Biochemist: The target is the primosomal protein N' 3' DNA-binding domain-containing protein from an Acidobacteriota bacterium.

Target sequence: MLKGSRLALLHRLQPISIHGQLSYDVHYTFADEPDSQARVARVGPEALHPGLEAGDRAELDFLVGVVTAVRRPGSPT

Starting nanobody, numbered sequentially: QVQLQESGGGLVQAGGSLRLSCVASGRGFSDHVFVWFRQAPGKERKFVAAIGETRASYAESVKGRFTISRDNAKNTVHLQMNSLKPEDTAVYYCHSINVYTLEKYWGKGTQVTVSS

This is the structural model for those sequences.
């Protein structure tokens, strides 16, 4: 299983209701690819650190190409 | 639709300060995130600082020395750069992202050169 995290710049956090459950479409670019087209990841509220906004940097955790968490950057070990 | 014009670059001795400005033309300044990037010769562009609606963030290499700010009334973003080091030498680019349309814009850049 491929695991990893990458630093990103958040562009937009759009709340979406799917079958009565809240999700977020998180639009971002990777910090080392600022010219790239914005990517989107759909995450549940439990995966999105509270209070993140457009313009924040965040660590995106991946498992097999799927974003499993959006965390504040610079988390200590 | 949006044009970004940087200014305030120049030559400065190590330990000195510069204040960069980025003036945005067009409507909707408050709907944008603004970002400073820098590019040293032969290197990739690197994140320096970003400012959204309520918060700024910084690359680790510039924390405590650089301050990003925005003046929505003047459609201007600033980068105050203190305690400059030779490794801060780069072309500094203003970048904006509309948070609703996701359209992105780049300025032409301003040169900052820090001599030892």
């Amino acid at each position: 299983m491929l695991k990893g995290s990458r630093l990103a710049l958040l562009h937009r956090l759009q709340p979406i209701s799917i079958h009565g459950q809240l999700s977020y479409d998180v639009h971002y670019t990777f910090a080392d690819e600022p010219d790239s087209q914005a990517r989107v990841a759909r995450v549940g509220p439990e995966a999105l650190h509270p209070g993140l906004e457009a313009g924040d940097r965040a660590e995106l955790d991946f498992l097999v190409g799927v974003v499993t968490a959006v965390r504040r950057p610079g988390s200590p070990t | 639709q949006v044009q970004l014009q940087e200014s305030g670059g120049g030559l400065v001795q190590a330990g000195g300060s510069l204040r960069l400005s980025c003036v945005a033309s067009g409507r909707g300044f408050s709907d944008h995130v603004f970002v400073w990037f820098r590019q040293a010769p032969g290197k990739e562009r690197k994140f320096v600082a970003a400012i959204g609606e309520t918060r700024a963030s910084y690359a680790e290499s510039v924390k405590g020395r650089f301050t990003i700010s925005r003046d929505n009334a003047k459609n201007t973003v600033h980068l105050q750069m203190n305690s400059l080091k030779p490794e801060d030498t780069a072309v500094y680019y203003c970048h904006s992202i509309n948070v609703y349309t996701l359209e992105k814009y780049w300025g032409k850049g301003t040169q900052v050169t820090v001599s030892s």

Structural biologist: All structures and outcomes here are computed, and none is measured.

Biochemist: What does I97V do in the nanobody's CDR3?

Structural biologist: Ile97 rests against the target's His11. The mutant is predicted to bind far more weakly, and no reliable complex emerges. Valine is a carbon shorter, so reach may matter here.

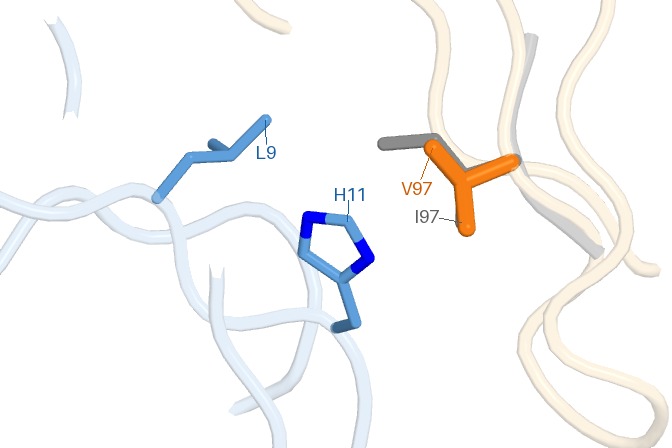
I97V near target Leu9 and His11, with the old side chain gray, the new one orange and target residues blue. These views use one predicted model apiece and draw its polar contacts as dashes; only those that persist from model to model count as bonds in the text.

Biochemist: And R55D, in CDR2?

Structural biologist: Arg55 forms salt bridges with target Glu53 and Asp56 and hydrogen-bonds to the Gly51 backbone, though target Arg72 is close. Computed binding drops sharply, leaving the binding mode uncertain. Aspartate would probably be repelled by that acidic pair.

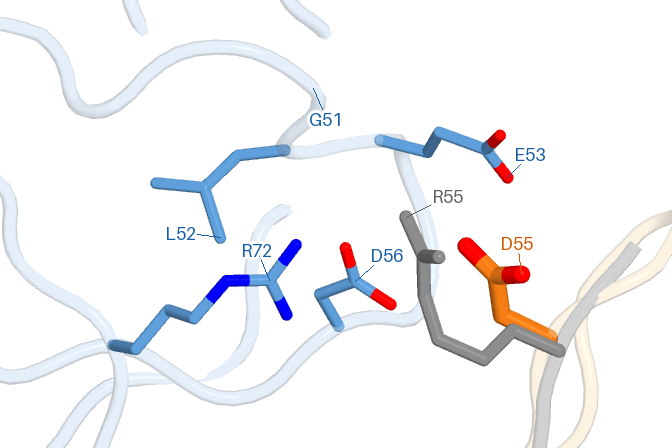
R55D, overlaid on the template's pose, near target Gly51, Glu53, Asp56 and Arg72.

Biochemist: What about V35P, in CDR1?

Structural biologist: Val35 only grazes target Leu9. The mutation is predicted to diminish binding, although proline sits more fully against Leu9. The contacts don't explain this; proline may disturb the nanobody's backbone.

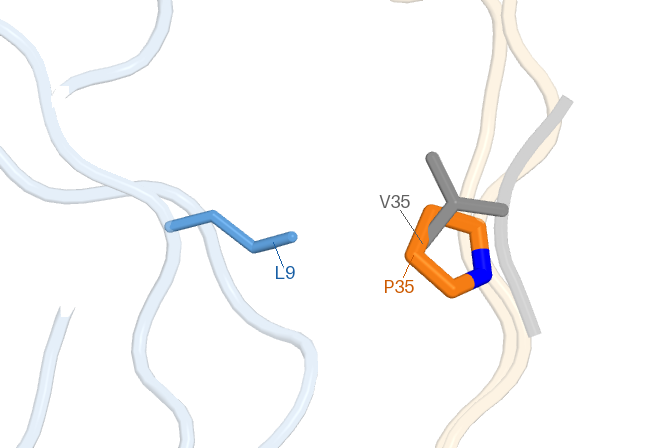
V35P beside target Leu9.

Biochemist: How does K104H fare?

Structural biologist: Lys104, in CDR3, hydrogen-bonds to the backbone of target Pro34 and Ser36. Histidine brings a large predicted loss and no dependable structure. Shorter and mostly neutral, it probably cannot replace lysine's amino group at that loop.

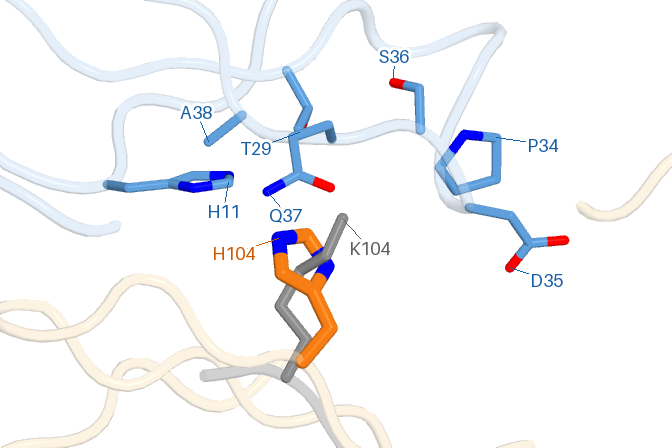
K104H near target Pro34, Asp35 and Ser36.

Biochemist: And Y100F, also in CDR3?

Structural biologist: Tyr100 hydrogen-bonds through its backbone to target Arg12. Computed binding is essentially unchanged. That bond survives, so the hydroxyl seems dispensable, and the nanobody's Glu53 now lies near the target's like-charged Glu53. The template remains the starting sequence.

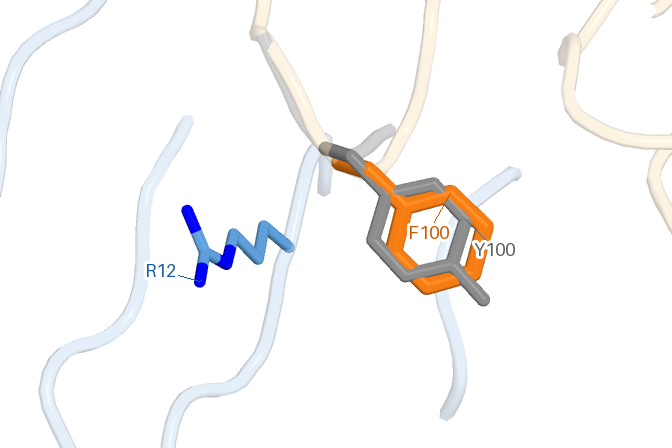
Y100F beside target Arg12.

Biochemist: What happens with R55E?

Structural biologist: This again replaces the arginine that pairs with target Glu53 and Asp56. It is expected to reduce affinity greatly, and the nanobody has no convincing placement. Glutamate's extra length over aspartate apparently cannot offset the charge reversal.

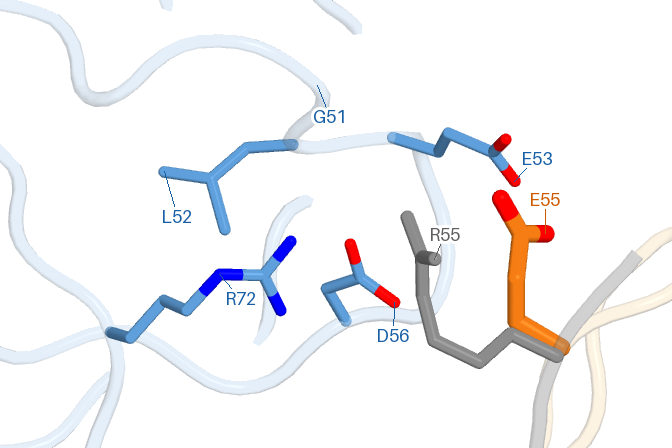
R55E, overlaid on the template's pose, near target Glu53, Asp56 and Arg72.

Biochemist: What about V33N, in CDR1?

Structural biologist: Val33 lies against target Ala54 and Gly55. The mutant is predicted to bind much more weakly, with no trustworthy complex. Those small residues probably offer too little to repay stripping water from an amide.

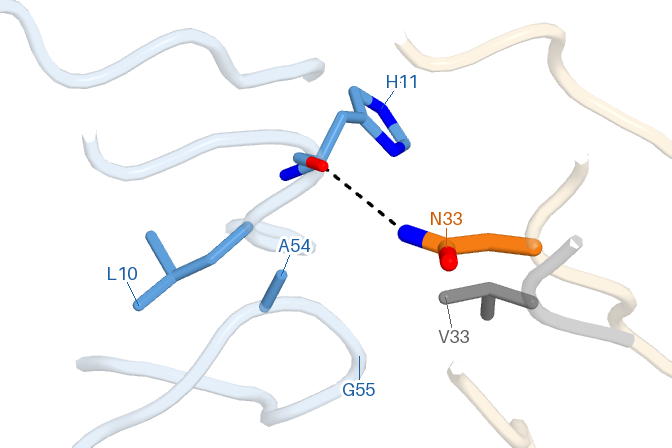
V33N near target Ala54 and Gly55.

Biochemist: And K104T?

Structural biologist: It replaces the lysine that reaches the backbone of target Pro34 and Ser36. Computed binding falls steeply, and the docking is uncertain. Threonine can donate a hydrogen bond, but is probably too short here.

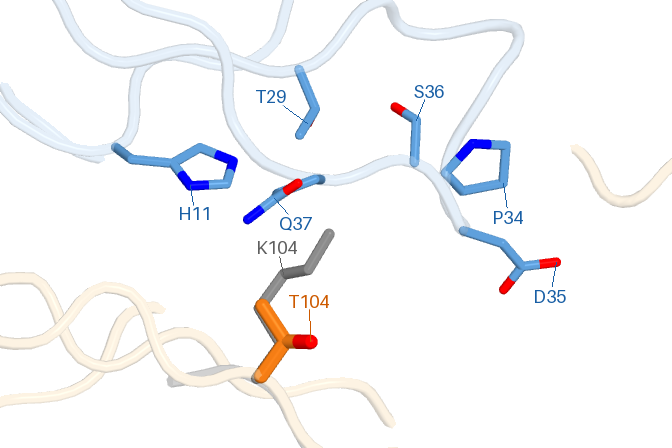
K104T near target Pro34, Asp35 and Ser36.

Biochemist: What does V33D+Y100L do?

Structural biologist: Val33 touches target Ala54 and Gly55, while Tyr100's backbone bonds to target Arg12. The pair is predicted to diminish binding severely, leaving no credible arrangement. Burying aspartate near target Asp56 could be costly, but neither mutation is isolated.

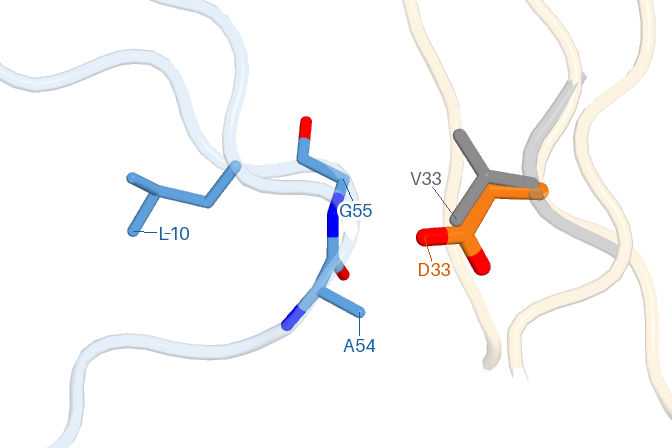
V33D, overlaid on the template's pose, near target Leu10, Ala54 and Gly55.

Biochemist: How about K104Y?

Structural biologist: Here tyrosine replaces the lysine bonded to the target's Pro34 and Ser36 backbone. The predicted loss is large, and the complex is unresolved. Tyrosine has length, but its rigid, neutral ring seems a poor substitute for a flexible cation.

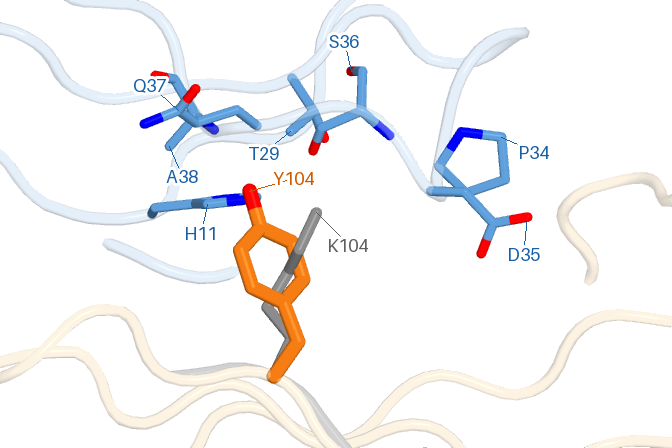
K104Y, overlaid on the template's pose, near target Pro34, Asp35 and Ser36.

Biochemist: And T54I+I97N?

Structural biologist: Thr54, in CDR2, hydrogen-bonds to target Glu53, and Ile97 contacts target His11. Together the mutations are expected to reduce affinity sharply, without a reliable binding mode. One removes a hydroxyl and the other a nonpolar surface, so either could be responsible.

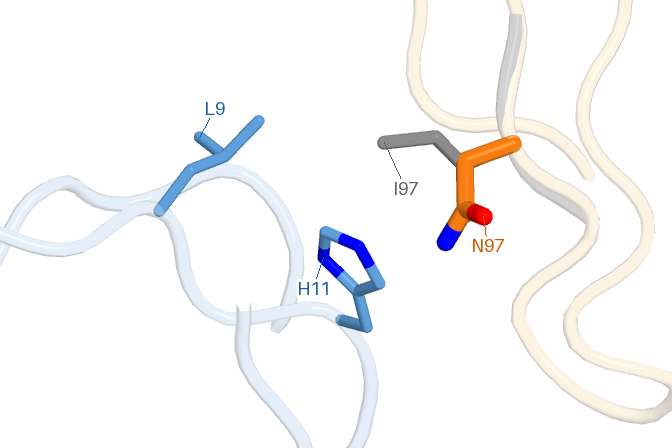
I97N, overlaid on the template's pose, near target Leu9 and His11.

Biochemist: What does V33I do?

Structural biologist: Val33 sits on target Ala54 and Gly55. This mutant is predicted to bind more tightly and becomes the template. Isoleucine keeps those contacts and also reaches target Leu9. Given the asparagine result, the site seems to reward nonpolar bulk.

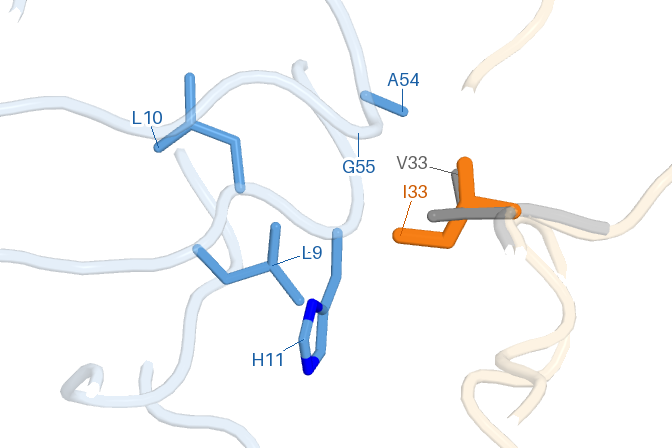
V33I near target Leu9, Ala54 and Gly55.

Biochemist: What about adding V99T+L102F, in CDR3?

Structural biologist: Val99 touches target Ala54, and Leu102 target His27. Computed binding goes up, so both join the template. Thr99 now meets target His11, while Phe102 spreads across His11, Arg12, His27 and Ala38. Nanobody Tyr100 and Lys104 trade their backbone-mediated bonds to Arg12 and Pro34, respectively, for packing, and Ile33 leaves Leu9. The broad ring plausibly helps, but the credit cannot be divided.

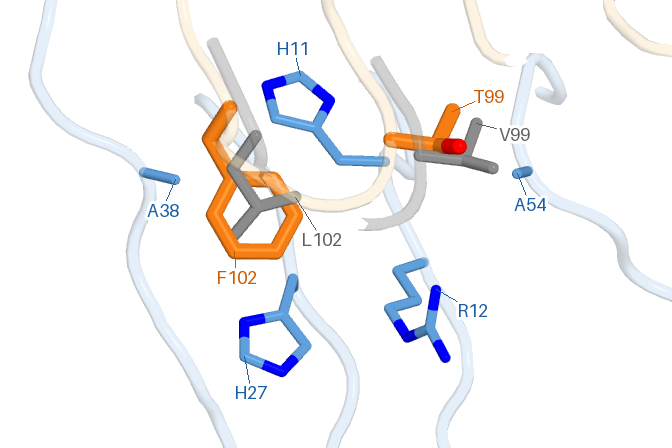
V99T+L102F among target His11, Arg12, His27, Ala38 and Ala54.

Biochemist: And S57H, in CDR2?

Structural biologist: Ser57 just brushes target Gly55 and Arg57. The mutation is predicted to boost binding and is carried forward. Histidine lies against target Asp56 and Arg57, hydrogen-bonding to Asp56 and to the Arg57 backbone. It probably spans a gap that serine leaves open.

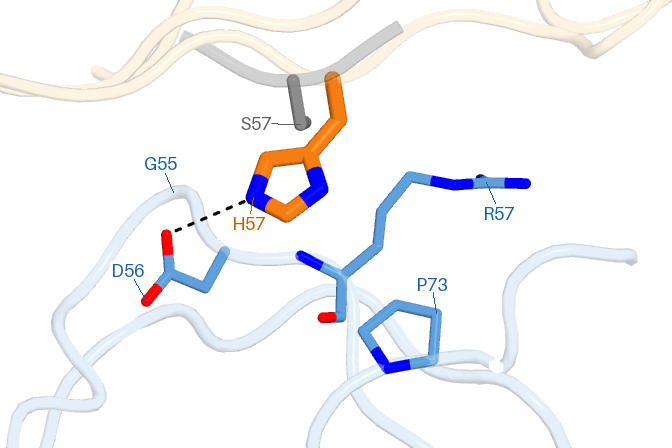
S57H near target Gly55, Asp56 and Arg57.

Biochemist: How does I33S+F102L fare?

Structural biologist: In the template, Ile33 touches target His11, Ala54 and Gly55, and Phe102 covers His11, Arg12, His27 and Ala38. The result is a large predicted loss. Ser33 only hydrogen-bonds to the Gly55 backbone, Leu102 retains just the histidines, and neighboring CDR3 contacts shift. Reduced packing is the likely cause, though each mutation's share is unknown.

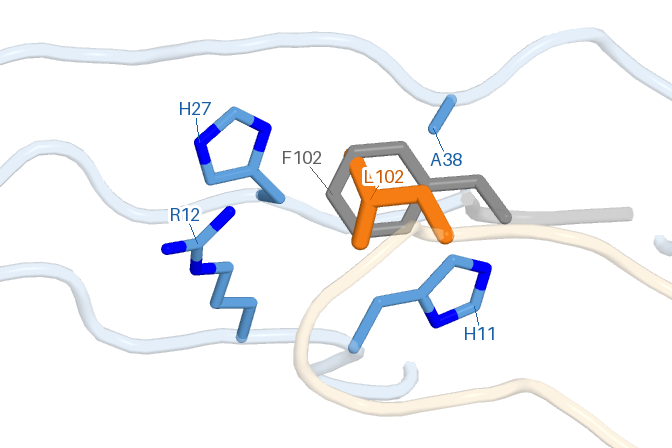
F102L near target His11, Arg12, His27 and Ala38.

Biochemist: What about K104R?

Structural biologist: Lys104 now lies along target Pro34 and Asp35 and bonds to the Ser36 backbone. The mutant is predicted to bind far more weakly. Arginine hydrogen-bonds to the backbone of Pro34, Asp35 and Ser36, but no longer packs there. Charge and hydrogen bonds seem insufficient; lysine's slimmer shape may matter.

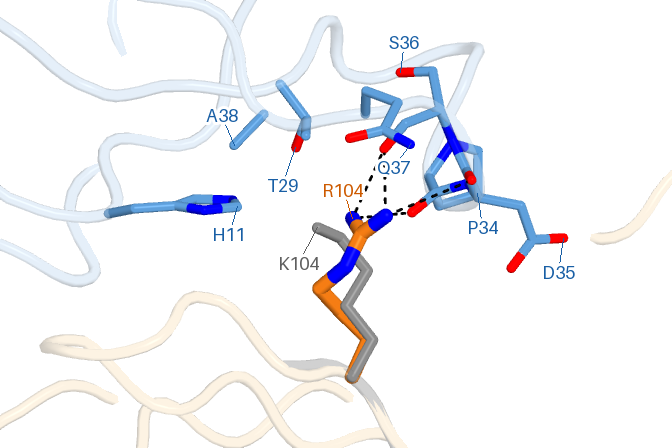
K104R near target Pro34, Asp35 and Ser36.

Biochemist: And K104Q?

Structural biologist: The template's lysine again starts against target Pro34, Asp35 and Ser36. Computed binding goes down, though less steeply than with arginine. Glutamine keeps the Ser36 bond but loses the packing. Nanobody His57 also loses its bond to target Arg57, and Thr99 its contact with His11. A slender, neutral side chain seems only a partial substitute.

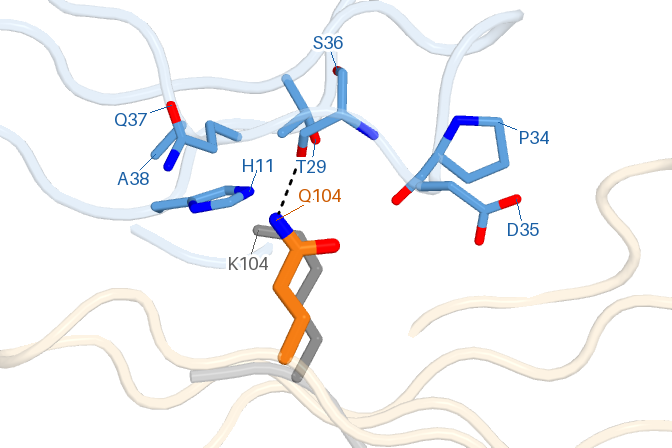
K104Q near target Pro34, Asp35 and Ser36.

Biochemist: Which design comes out best overall?

Structural biologist: The template with V33I+V99T+L102F+S57H. It is predicted to bind far more tightly than the starting nanobody, with a confidently modelled interface.

Final sequence: QVQLQESGGGLVQAGGSLRLSCVASGRGFSDHIFVWFRQAPGKERKFVAAIGETRAHYAESVKGRFTISRDNAKNTVHLQMNSLKPEDTAVYYCHSINTYTFEKYWGKGTQVTVSS

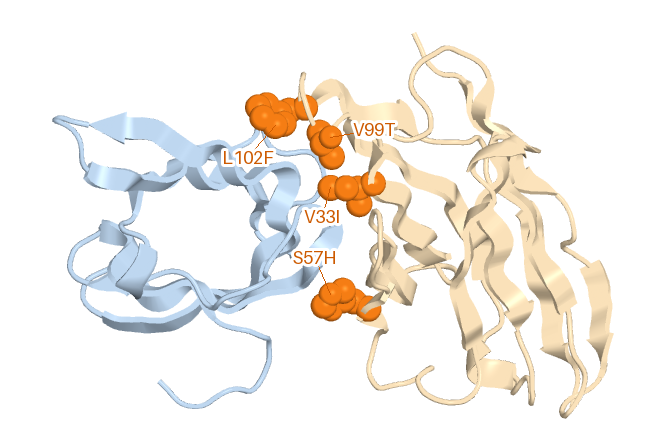
The whole final complex, with the target pale blue, the nanobody pale orange and side chains that differ from the start as orange spheres.

Biochemist: So what does this target want from a binder?

Structural biologist: The predictions favor close packing around target His11. That means nanobody Ile33, which also covers Ala54 and Gly55, Ile97, and the Thr99 and Phe102 pair, assessed only together. At nanobody position 100, tyrosine and phenylalanine look equivalent.

Facing the target's acidic Glu53 and Asp56, they favor positively charged Arg55, with Thr54 and His57 supplying hydrogen bonds. At the target's Pro34 to Ser36 loop, they favor Lys104 over every replacement tried. Framework Phe37 and Trp106 also touch that loop, and Phe47 meets target Arg57, though these are never varied.

In the nanobody, the predictions argue against acidic residues at 55, polar ones at 33, a shorter side chain at 97, proline at 35 and even a conservative swap at 104.